The starting design is an antibody Fv that sits against a patch of strands and loops on the glycine cleavage system H protein.

Target: MSQIPEELKYSKEHEWVRVDGNRAVIGITDFAQSELGDIVFVELPAIGAEVKAGETFGTVESVKTVSDLYAPVSGKVVEVNGNLGDAPEKVNEDPYGDGWMIAVEMSNPQEVASLLDANGYNAHINA

Starting design: VH: QVQLVQSGAEVKKPGASVKVSCKASGYTFTHYSIHWVRQAPGQGLEWMGYIYPKNGYTKYNEKFKGKATMTSDTSASTAYMELSSLRSDDTAVYYCARNIQGTHIMAYWGQGTTVTVSS VL: DIVMTQSPSTLSASVGDRVTITCKASQSIKSYLAWYQQKPGKAPKLLISDASSLQSGVPSRFSGSGSGTEFTLTISSLQPDDFATYFCQQRDNFPFTFGQGTKLEIK

Folding the sequences together gives this model.
């Protein structure tokens, strides 16, 4: 049974978003990490990179599979979780906390309105 | 303008080793993966693996474990691939390629390095 | 390993023709498929990523479609520059694998 924090927004591609003013913190959901299995590598964009909603911003890989990470909102990357280089398993262990991936300064905050709330995301993964 | 310039052609005898270089320019070297792909004469393409220079992470195609060793020198913005215990069927063109940011799409390719192993 | 099978292996066509090259994966690769063009003595050139996303600078006569296990590359009106070998490549599972190639020749 996957954990889905009520305070976050979600994409259909299994990214979560924590909004704080014009800033959005992004990672993958508990469902996504469980489906991938043990994560051994994460590739994230550089600080200053532009990301666009619906386009890839990085990758996660387990021993066997690779999945793209899709930006849930558009903006400029202002922080990257450098700890995931040495400890990618934090994505499995604490997907909503230490497993965070990037923070962006949103260029179009209206895009948050298109994201799923926790109930909508729960319906999506159980469809 | 992303550019990957590989070292020149090599002719080797069986049993020797070779180290192919791939010098990168036009981007921040540590922020992108370098993939290696080989093509034997008249044949298709084979993915050999990649290195992520920031932390040295490597992923090898199992077929090439023990044959290929991928390394990088971040101060020189250069990736390397060493092939050991060369055999005649290691004769091929070896390409390096850089990904697109955040995904394993090989968009930027070096010119290739021909390695010829002759008995 | 995911086997990528291209058809046809060789295709003869004339300038102005519409051609289609197919690529079949031995299991679903979702949309994680790329198409490359390669001319003799040159490195492969990325044409299409993610099954249908046309790379910057690639002529619009190239298009890609498909998902799951079956994918197509279409060239709507062949130009002299298009005679080359074409490869598909999956990036869903390690190792990444290429199709065997389709050589497009002048008729």
């Amino acid at each position: 049974m996957s954990q889905i924090p009520e305070e976050l927004k979600y994409s259909k591609e299994h990214e979560w978003v924590r909004v704080d003013g014009n800033r959005a913190v992004i990672g993958i959901t508990d469902f996504a990490q469980s489906e991938l299995g043990d994560i051994v590598f994460v590739e994230l964009p550089a600080i200053g990179a532009e990301v666009k909603a619906g386009e890839t911003f990085g990758t996660v890989e387990s021993v066997k599979t690779v999945s793209d990470l899709y930006a849930p909102v558009s903006g400029k990357v202002v922080e990257v979780n450098g700890n995931l280089g040495d400890a990618p398993e934090k994505v499995n262990e604490d997907p909503y906390g230490d497993g965070w991936m990037i923070a962006v300064e949103m260029s179009n905050p209206q895009e948050v309105a298109s994201l799923l709330d926790a109930n909508g995301y729960n319906a999506h993964i159980n469809a | 303008q992303v550019q990957l310039v590989q070292s020149g052609a090599e002719v080797k005898k069986p049993g020797a080793s070779v180290k192919v270089s791939c010098k990168a320019s036009g981007y921040t070297f540590t922020h992108y993966s370098i993939h290696w792909v080989r093509q034997a004469p008249g044949q298709g393409l084979e993915w050999m693996g990649y290195i992520y220079p920031k932390n040295g992470y490597t992923k090898y195609n199992e077929k090439f474990k023990g044959k290929a060793t991928m390394t990088s020198d971040t101060s020189a913005s250069t990736a390397y691939m060493e092939l050991s215990s060369l055999r005649s069927d290691d004769t091929a063109v070896y390409y390096c390629a850089r990904n697109i940011q955040g995904t394993h799409i090989m968009a930027y390719w070096g010119q290739g390095t021909t390695v010829t192993v002759s008995s | 390993d995911i086997v990528m099978t291209q058809s046809p292996s060789t295709l003869s066509a004339s300038v102005g023709d519409r051609v289609t090259i197919t690529c079949k994966a031995s299991q679903s690769i979702k949309s994680y498929l790329a198409w490359y063009q390669q001319k003799p003595g040159k490195a492969p050139k990325l044409l299409i990523s993610d099954a249908s996303s046309l790379q910057s600078g690639v002529p619009s006569r190239f298009s890609g479609s498909g998902s799951g296990t079956e994918f197509t590359l279409t060239i709507s009106s062949l130009q002299p520059d298009d005679f080359a070998t074409y490869f598909c490549q999956q990036r869903d599972n390690f190792p990444f694998t290429f199709g065997q190639g389709t050589k497009l020749e002048i008729k």

Binder residues carry H: for the heavy chain or L: for the light chain, and target residues have no prefix. Numbering runs sequentially along each chain, not by an antibody scheme. All structures and outcomes here are computed: a prediction, not a measurement, decides each verdict.

In the heavy chain, H:Tyr50, H:Tyr52 and H:Tyr57 gather around the target's Phe41. H:Ser33 and H:Asn99 hydrogen bond to Glu43, while H:Tyr50, H:Tyr57 and H:His104 do the same with Glu61. The backbone of H:Gly102 pairs with those of Gly58 and Thr59. The light chain covers Lys64 through Asp68, with L:Phe94 and L:Phe96 against Val66, and L:Tyr32 and L:Arg91 meeting Asp68.

Is the binder predicted to bind the target better with H:Asn55 to Tyr?

Result: No, worse. In CDR-H2, the asparagine hydrogen bonds to the backbone of Gly85. The variant cannot be placed reliably, so its contacts are unknown, but a long aromatic side chain probably cannot reproduce the bond made by a short amide. The starting design remains the running best.

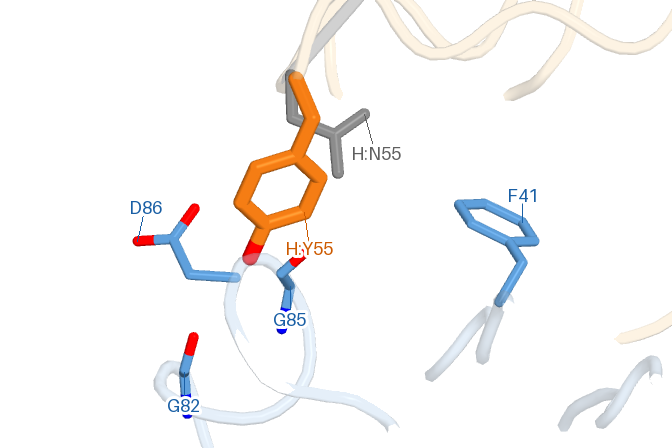
H:Asn55 to Tyr is laid onto the earlier pose near Phe41, Gly85 and Asp86, with the old side chain gray, the new one orange and target residues blue. Throughout, dashed lines are the polar contacts of just the one model drawn; a bond that most other predictions lack is treated as absent in the text.

If we introduce L:Asn93 to Phe, should we expect the binder to improve?

Result: Yes, a large improvement is expected. This CDR-L3 asparagine only grazes Lys64 and Thr65, whereas phenylalanine rests against Thr65, and neighbouring L:Phe94 gains packing with Lys64. Covering this target loop seems to outweigh the loss of hydrogen bonds from H:Gly102 to Gly58 and from H:His104 to Glu61. The swap is carried forward.

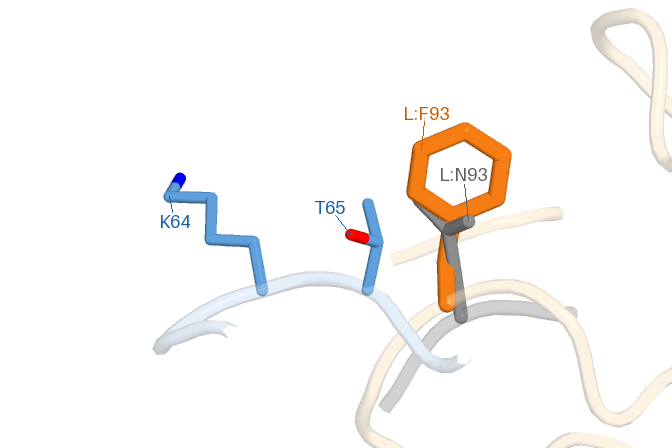
L:Asn93 to Phe is shown beside Lys64 and Thr65.

In terms of predicted binding, is the L:Tyr32 to Arg variant an improvement or a regression over the running best?

Result: A large regression. The CDR-L1 tyrosine lies against Ser67 and Asp68 and hydrogen bonds to the Asp68 backbone. With arginine, no dependable pose emerges. A positive charge might seem to suit Asp68, but it apparently cannot replace the fit of a flat, rigid ring.

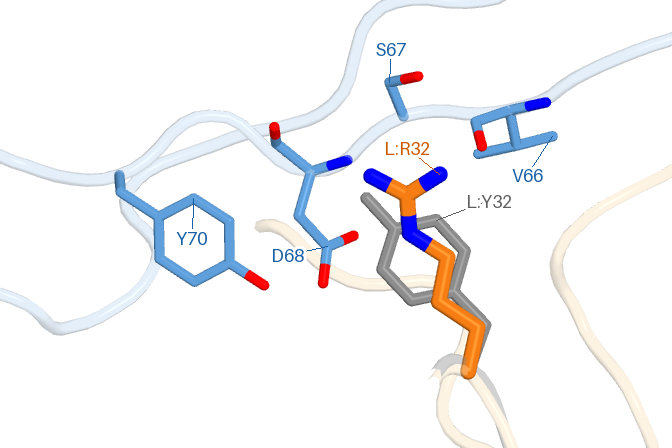
L:Tyr32 to Arg is overlaid on the earlier pose near Ser67, Asp68 and Tyr70.

Does H:Gly102 to Val hurt or help the binder's predicted binding to the target?

Result: It hurts greatly. This CDR-H3 glycine skims Glu43, Asp68 and the stretch from Thr56 to Thr59. The valine variant has no trustworthy placement. The loop likely runs so close to the target's strand that a branched side chain has nowhere to go.

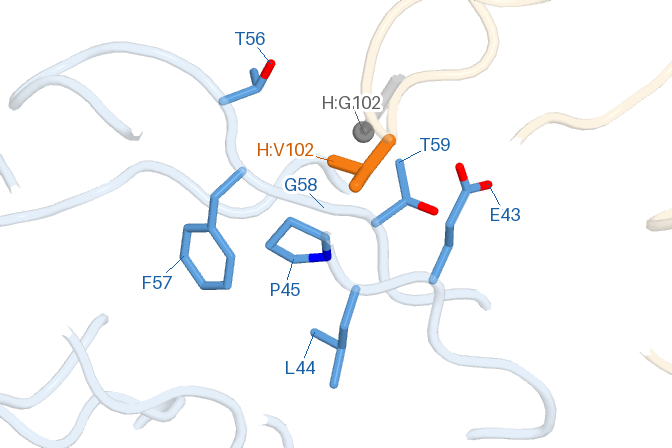
H:Gly102 to Val is laid onto the earlier pose beside Glu43 and Thr56 through Thr59.

Does the modelled binder bind the target better with L:Phe94 to Arg?

Result: No, far worse. From CDR-L3, the phenylalanine presses against Glu61, Lys64 and Val66, and its backbone pairs with that of Lys64. Arginine leaves the pose uncertain. Despite the nearby glutamate, this site appears to call for a nonpolar ring, and Lys64 may also repel the new charge.

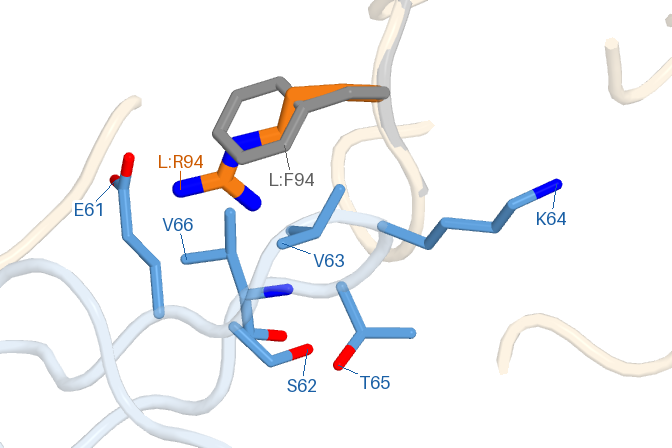
L:Phe94 to Arg is overlaid on the earlier pose along Glu61 through Val66.

If we introduce L:Arg91 to His, should we expect the binder to improve?

Result: No, expect a steep decline. The CDR-L3 arginine forms a salt bridge with Asp68. The variant's contacts cannot be read with confidence, but histidine is shorter and mostly neutral, so it presumably gives up that bridge. It may also leave the like charges of Asp68 and nearby L:Asp50 unbalanced.

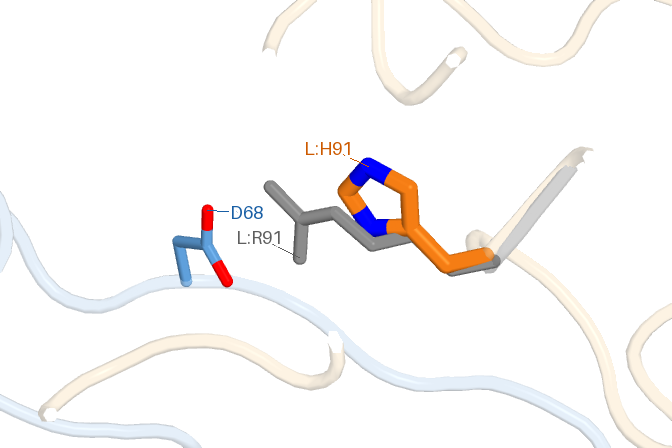
L:Arg91 to His is laid onto the earlier pose next to Asp68.

In terms of predicted binding, is the L:Ser53 to Lys variant an improvement or a regression?

Result: An improvement. Neither residue keeps a steady contact with the target from this CDR-L2 position, although L:Phe94 gains packing with Thr65. The contacts do not really explain the gain; one possibility is longer-range attraction to an acidic target. The swap joins L:Phe93 in the running best.

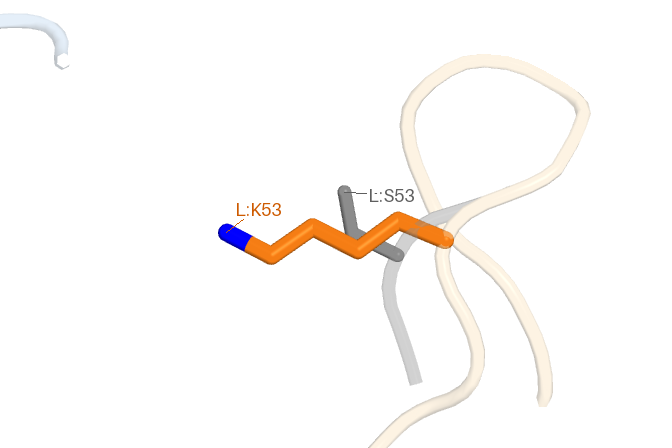
L:Ser53 to Lys is shown with no target residue close enough to draw.

Is H:Tyr57 to Met expected to hurt or help binding?

Result: It hurts. The CDR-H2 tyrosine touches Phe41 and Glu61 and hydrogen bonds to the latter, while methionine keeps only the Phe41 contact. Elsewhere, H:Tyr50 settles against Glu61, H:His104 bonds to it, and the H:Gly102 backbone bonds to Thr59. These gains apparently do not make up for the lost ring and hydroxyl, and tyrosine stays.

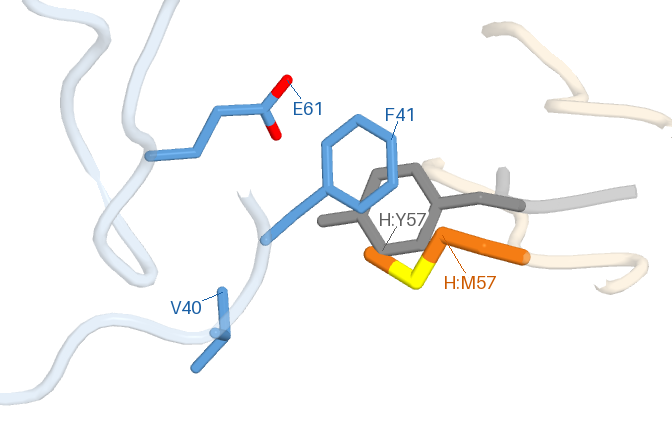
H:Tyr57 to Met is shown with Val40, Phe41 and Glu61.

Is the binder predicted to bind better with H:Gly102 to Gln?

Result: No, far worse. Glycine's close approach to Thr56 through Thr59 gives way to a complex with no reliable arrangement. Glutamine is polar and more flexible than valine, yet it also fares badly, which points to a lack of room more than to polarity.

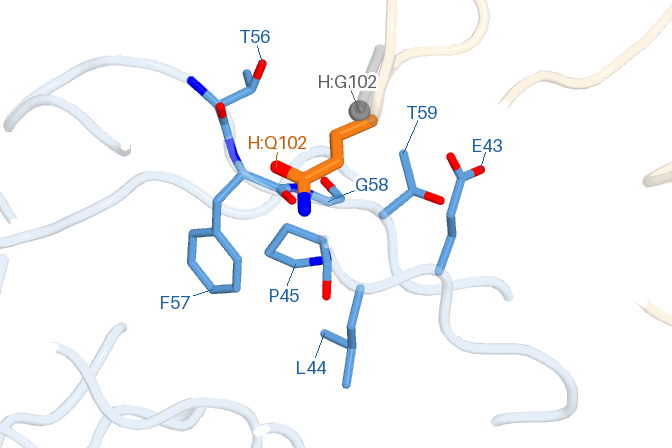
H:Gly102 to Gln is overlaid on the earlier pose near Glu43, Pro45 and Thr56 through Thr59.

If we introduce H:Gly102 to Pro, should we expect an improvement?

Result: No, expect a large decline. The binder again cannot be positioned with confidence. Proline adds bulk where glycine brushes Gly58 and Thr59, restricts the backbone and removes its amide hydrogen. Together with valine and glutamine, it suggests that the loop depends on glycine's small size, its backbone freedom, or both.

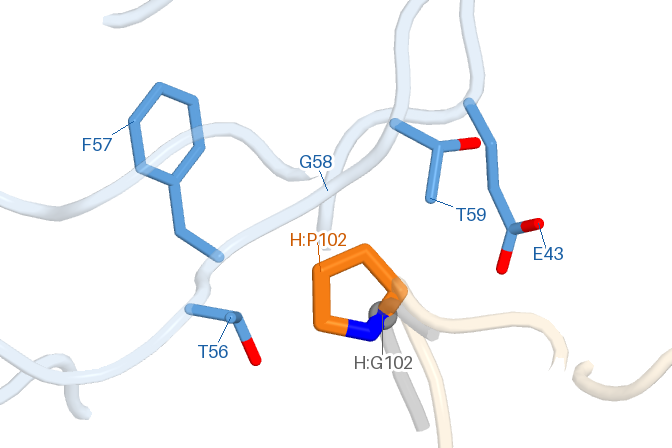
H:Gly102 to Pro is laid onto the earlier pose beside Glu43 and Thr56 through Thr59.

For computed binding, is the L:Phe94 to Tyr variant an improvement or a regression over the running best?

Result: A large regression. Phenylalanine now nestles among Glu61, Lys64, Thr65 and Val66, and adding just a hydroxyl leaves the variant without a convincing pose. As with arginine, the likely trouble is a longer, more polar side chain in a snug site.

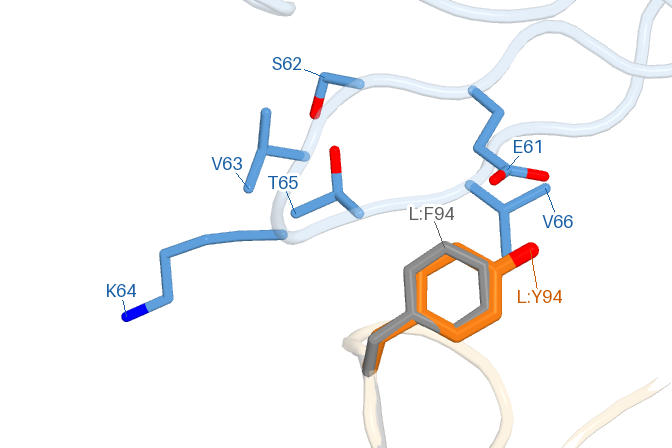
L:Phe94 to Tyr is overlaid on the earlier pose along Glu61 through Val66.

Does L:Arg91 to Asn hurt or help predicted binding?

Result: It hurts greatly. Arginine pairs with Asp68, whereas the asparagine variant yields no dependable set of contacts. Asparagine can form hydrogen bonds, but like histidine it lacks arginine's reach and steady positive charge, which seem to be what this position needs.

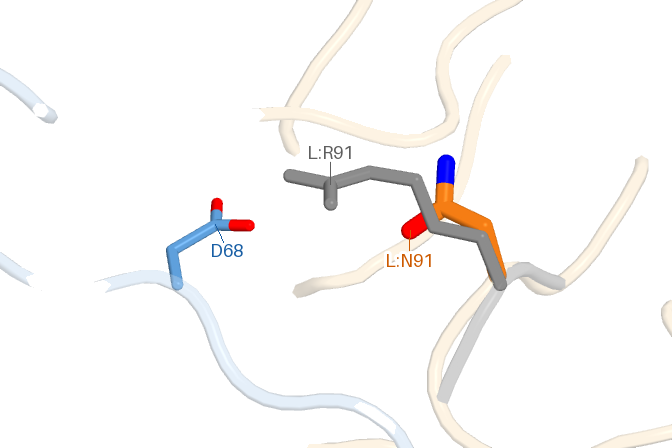
L:Arg91 to Asn is laid onto the earlier pose next to Asp68.

Does the modelled binder bind the target better with H:Thr103 to Tyr?

Result: No, worse. Both side chains lean on Thr56 from CDR-H3. The variant even adds packing between H:Gln101 and Pro45 and a backbone hydrogen bond between H:Gly102 and Thr59, so the contacts do not account for the decline. Threonine stays.

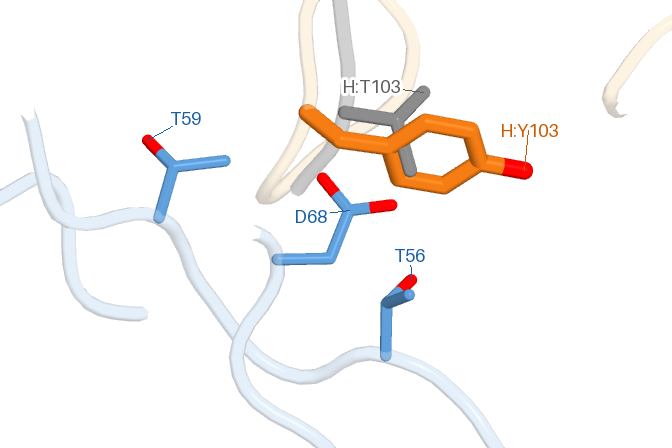
H:Thr103 to Tyr is shown with Thr56, Thr59 and Asp68.

If we introduce L:Asp92 to Lys, should we expect the binder to improve?

Result: Yes, a large improvement is expected. The CDR-L3 aspartate engages the target only through a backbone pairing with Val66. Lysine keeps this and adds hydrogen bonds to the Val66 backbone and to Ser67. Elsewhere, H:Gly102 gains backbone bonds to Thr59, and H:Tyr50 closes against Glu61 as H:Tyr57 lets go of it. The new bonds probably help, as may trading a negative charge for a positive one near an acidic surface. The swap is carried forward with L:Phe93 and L:Lys53.

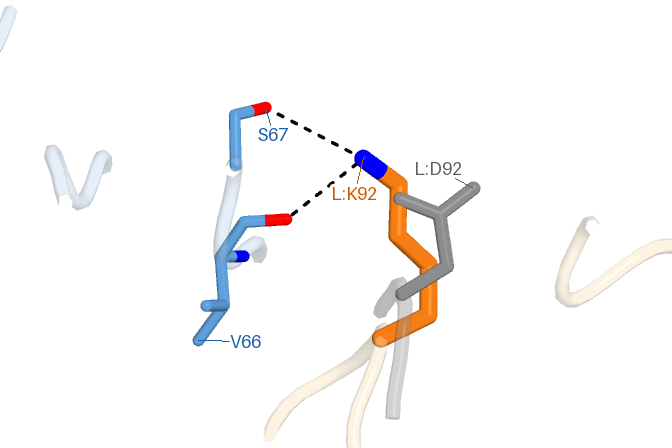
L:Asp92 to Lys is shown beside Val66 and Ser67.

In terms of predicted binding, is the L:Tyr32 to Phe variant an improvement or a regression?

Result: A regression. Tyrosine lies against Asp68 and hydrogen bonds to its backbone. Phenylalanine touches Ser67 and Asp68 but has no hydroxyl to make that bond. The setback is milder than with arginine, which suggests that ring and hydroxyl both contribute.

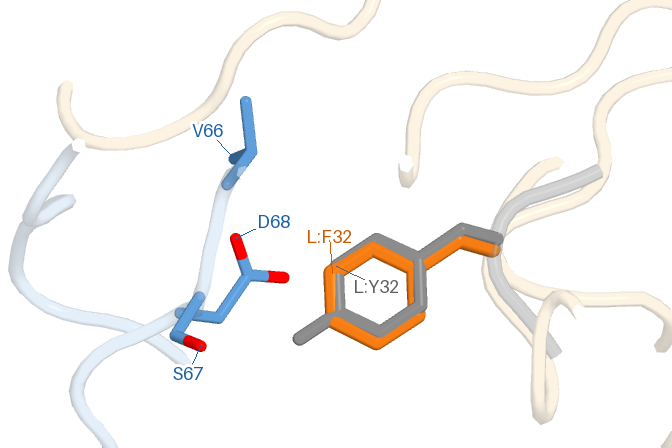
L:Tyr32 to Phe is shown with Val66, Ser67 and Asp68.

Is H:Asn99 to Asp expected to hurt or help binding to the target?

Result: It hurts. The CDR-H3 asparagine hydrogen bonds to Glu43, whereas aspartate puts a negative charge beside that carboxylate. H:Thr103 also loses touch with Thr56. New hydrogen bonds link H:Ser33 to Glu43 and H:Gln101 to Glu50, and L:Lys53 forms a salt bridge with Glu55, but turning a hydrogen bond into a repulsion seems to cost more.

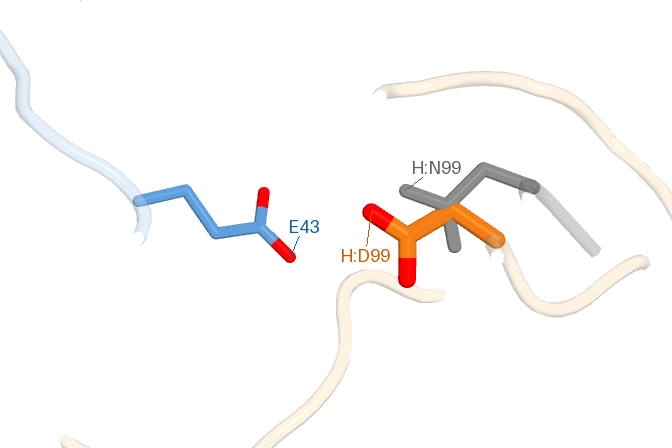
H:Asn99 to Asp is shown next to Glu43.

Is the binder predicted to bind the target better with H:Thr103 to Leu?

Result: No, about the same. Leucine keeps threonine's contact with Thr56 and extends to Gly58 and Asp68, while L:Tyr32 gains packing with Val66. As with tyrosine at this position, extra contacts bring no predicted benefit, and they do not reveal why. The swap is not kept.

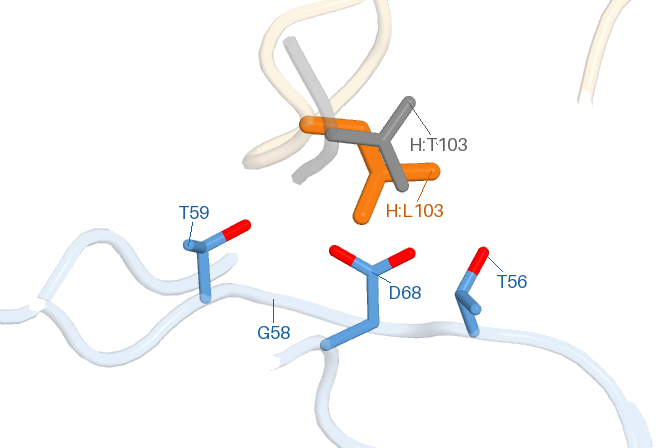
H:Thr103 to Leu is shown with Thr56, Gly58, Thr59 and Asp68.

The best design overall combines L:Ser53 to Lys, L:Asp92 to Lys and L:Asn93 to Phe with an unchanged heavy chain. It is predicted to bind far better than the start, and its interface is modelled with confidence.

Final design: VH: QVQLVQSGAEVKKPGASVKVSCKASGYTFTHYSIHWVRQAPGQGLEWMGYIYPKNGYTKYNEKFKGKATMTSDTSASTAYMELSSLRSDDTAVYYCARNIQGTHIMAYWGQGTTVTVSS VL: DIVMTQSPSTLSASVGDRVTITCKASQSIKSYLAWYQQKPGKAPKLLISDASKLQSGVPSRFSGSGSGTEFTLTISSLQPDDFATYFCQQRKFFPFTFGQGTKLEIK

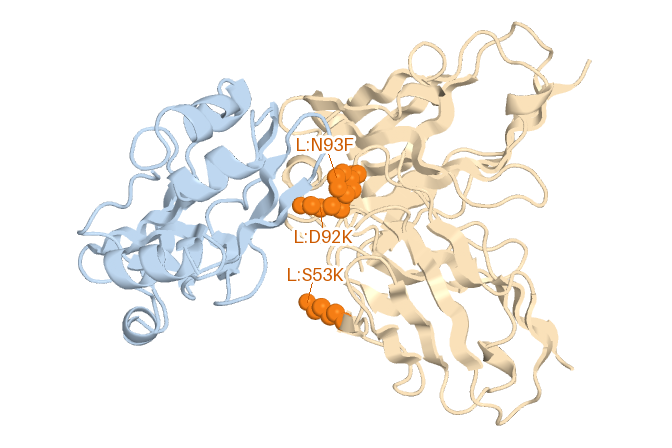
The whole final complex is shown with the target pale blue, the binder pale orange and the side chains that differ from the start as orange spheres.

Against this target, the predictions favor a light chain that closely follows Lys64 through Asp68. That means phenylalanine at L:93 and L:94 to cover the loop, lysine at L:92 to bond with Val66 and Ser67, arginine at L:91 for the salt bridge with Asp68, and tyrosine at L:32 to reach the Asp68 backbone. Lysine is also favored at the outlying L:53. In the heavy chain, they favor glycine at H:102 against the target's strand, neutral asparagines at H:99 for Glu43 and at H:55 near Gly85, and tyrosine at H:57 among the rings around Phe41.

The predictions argue against adding a side chain at H:102, placing an acid beside Glu43, shortening and neutralizing L:91, or putting tyrosine at H:55, H:103 or L:94. Positive charge appears to suit this acidic target, but not at the expense of the well-fitted rings at L:32 and L:94.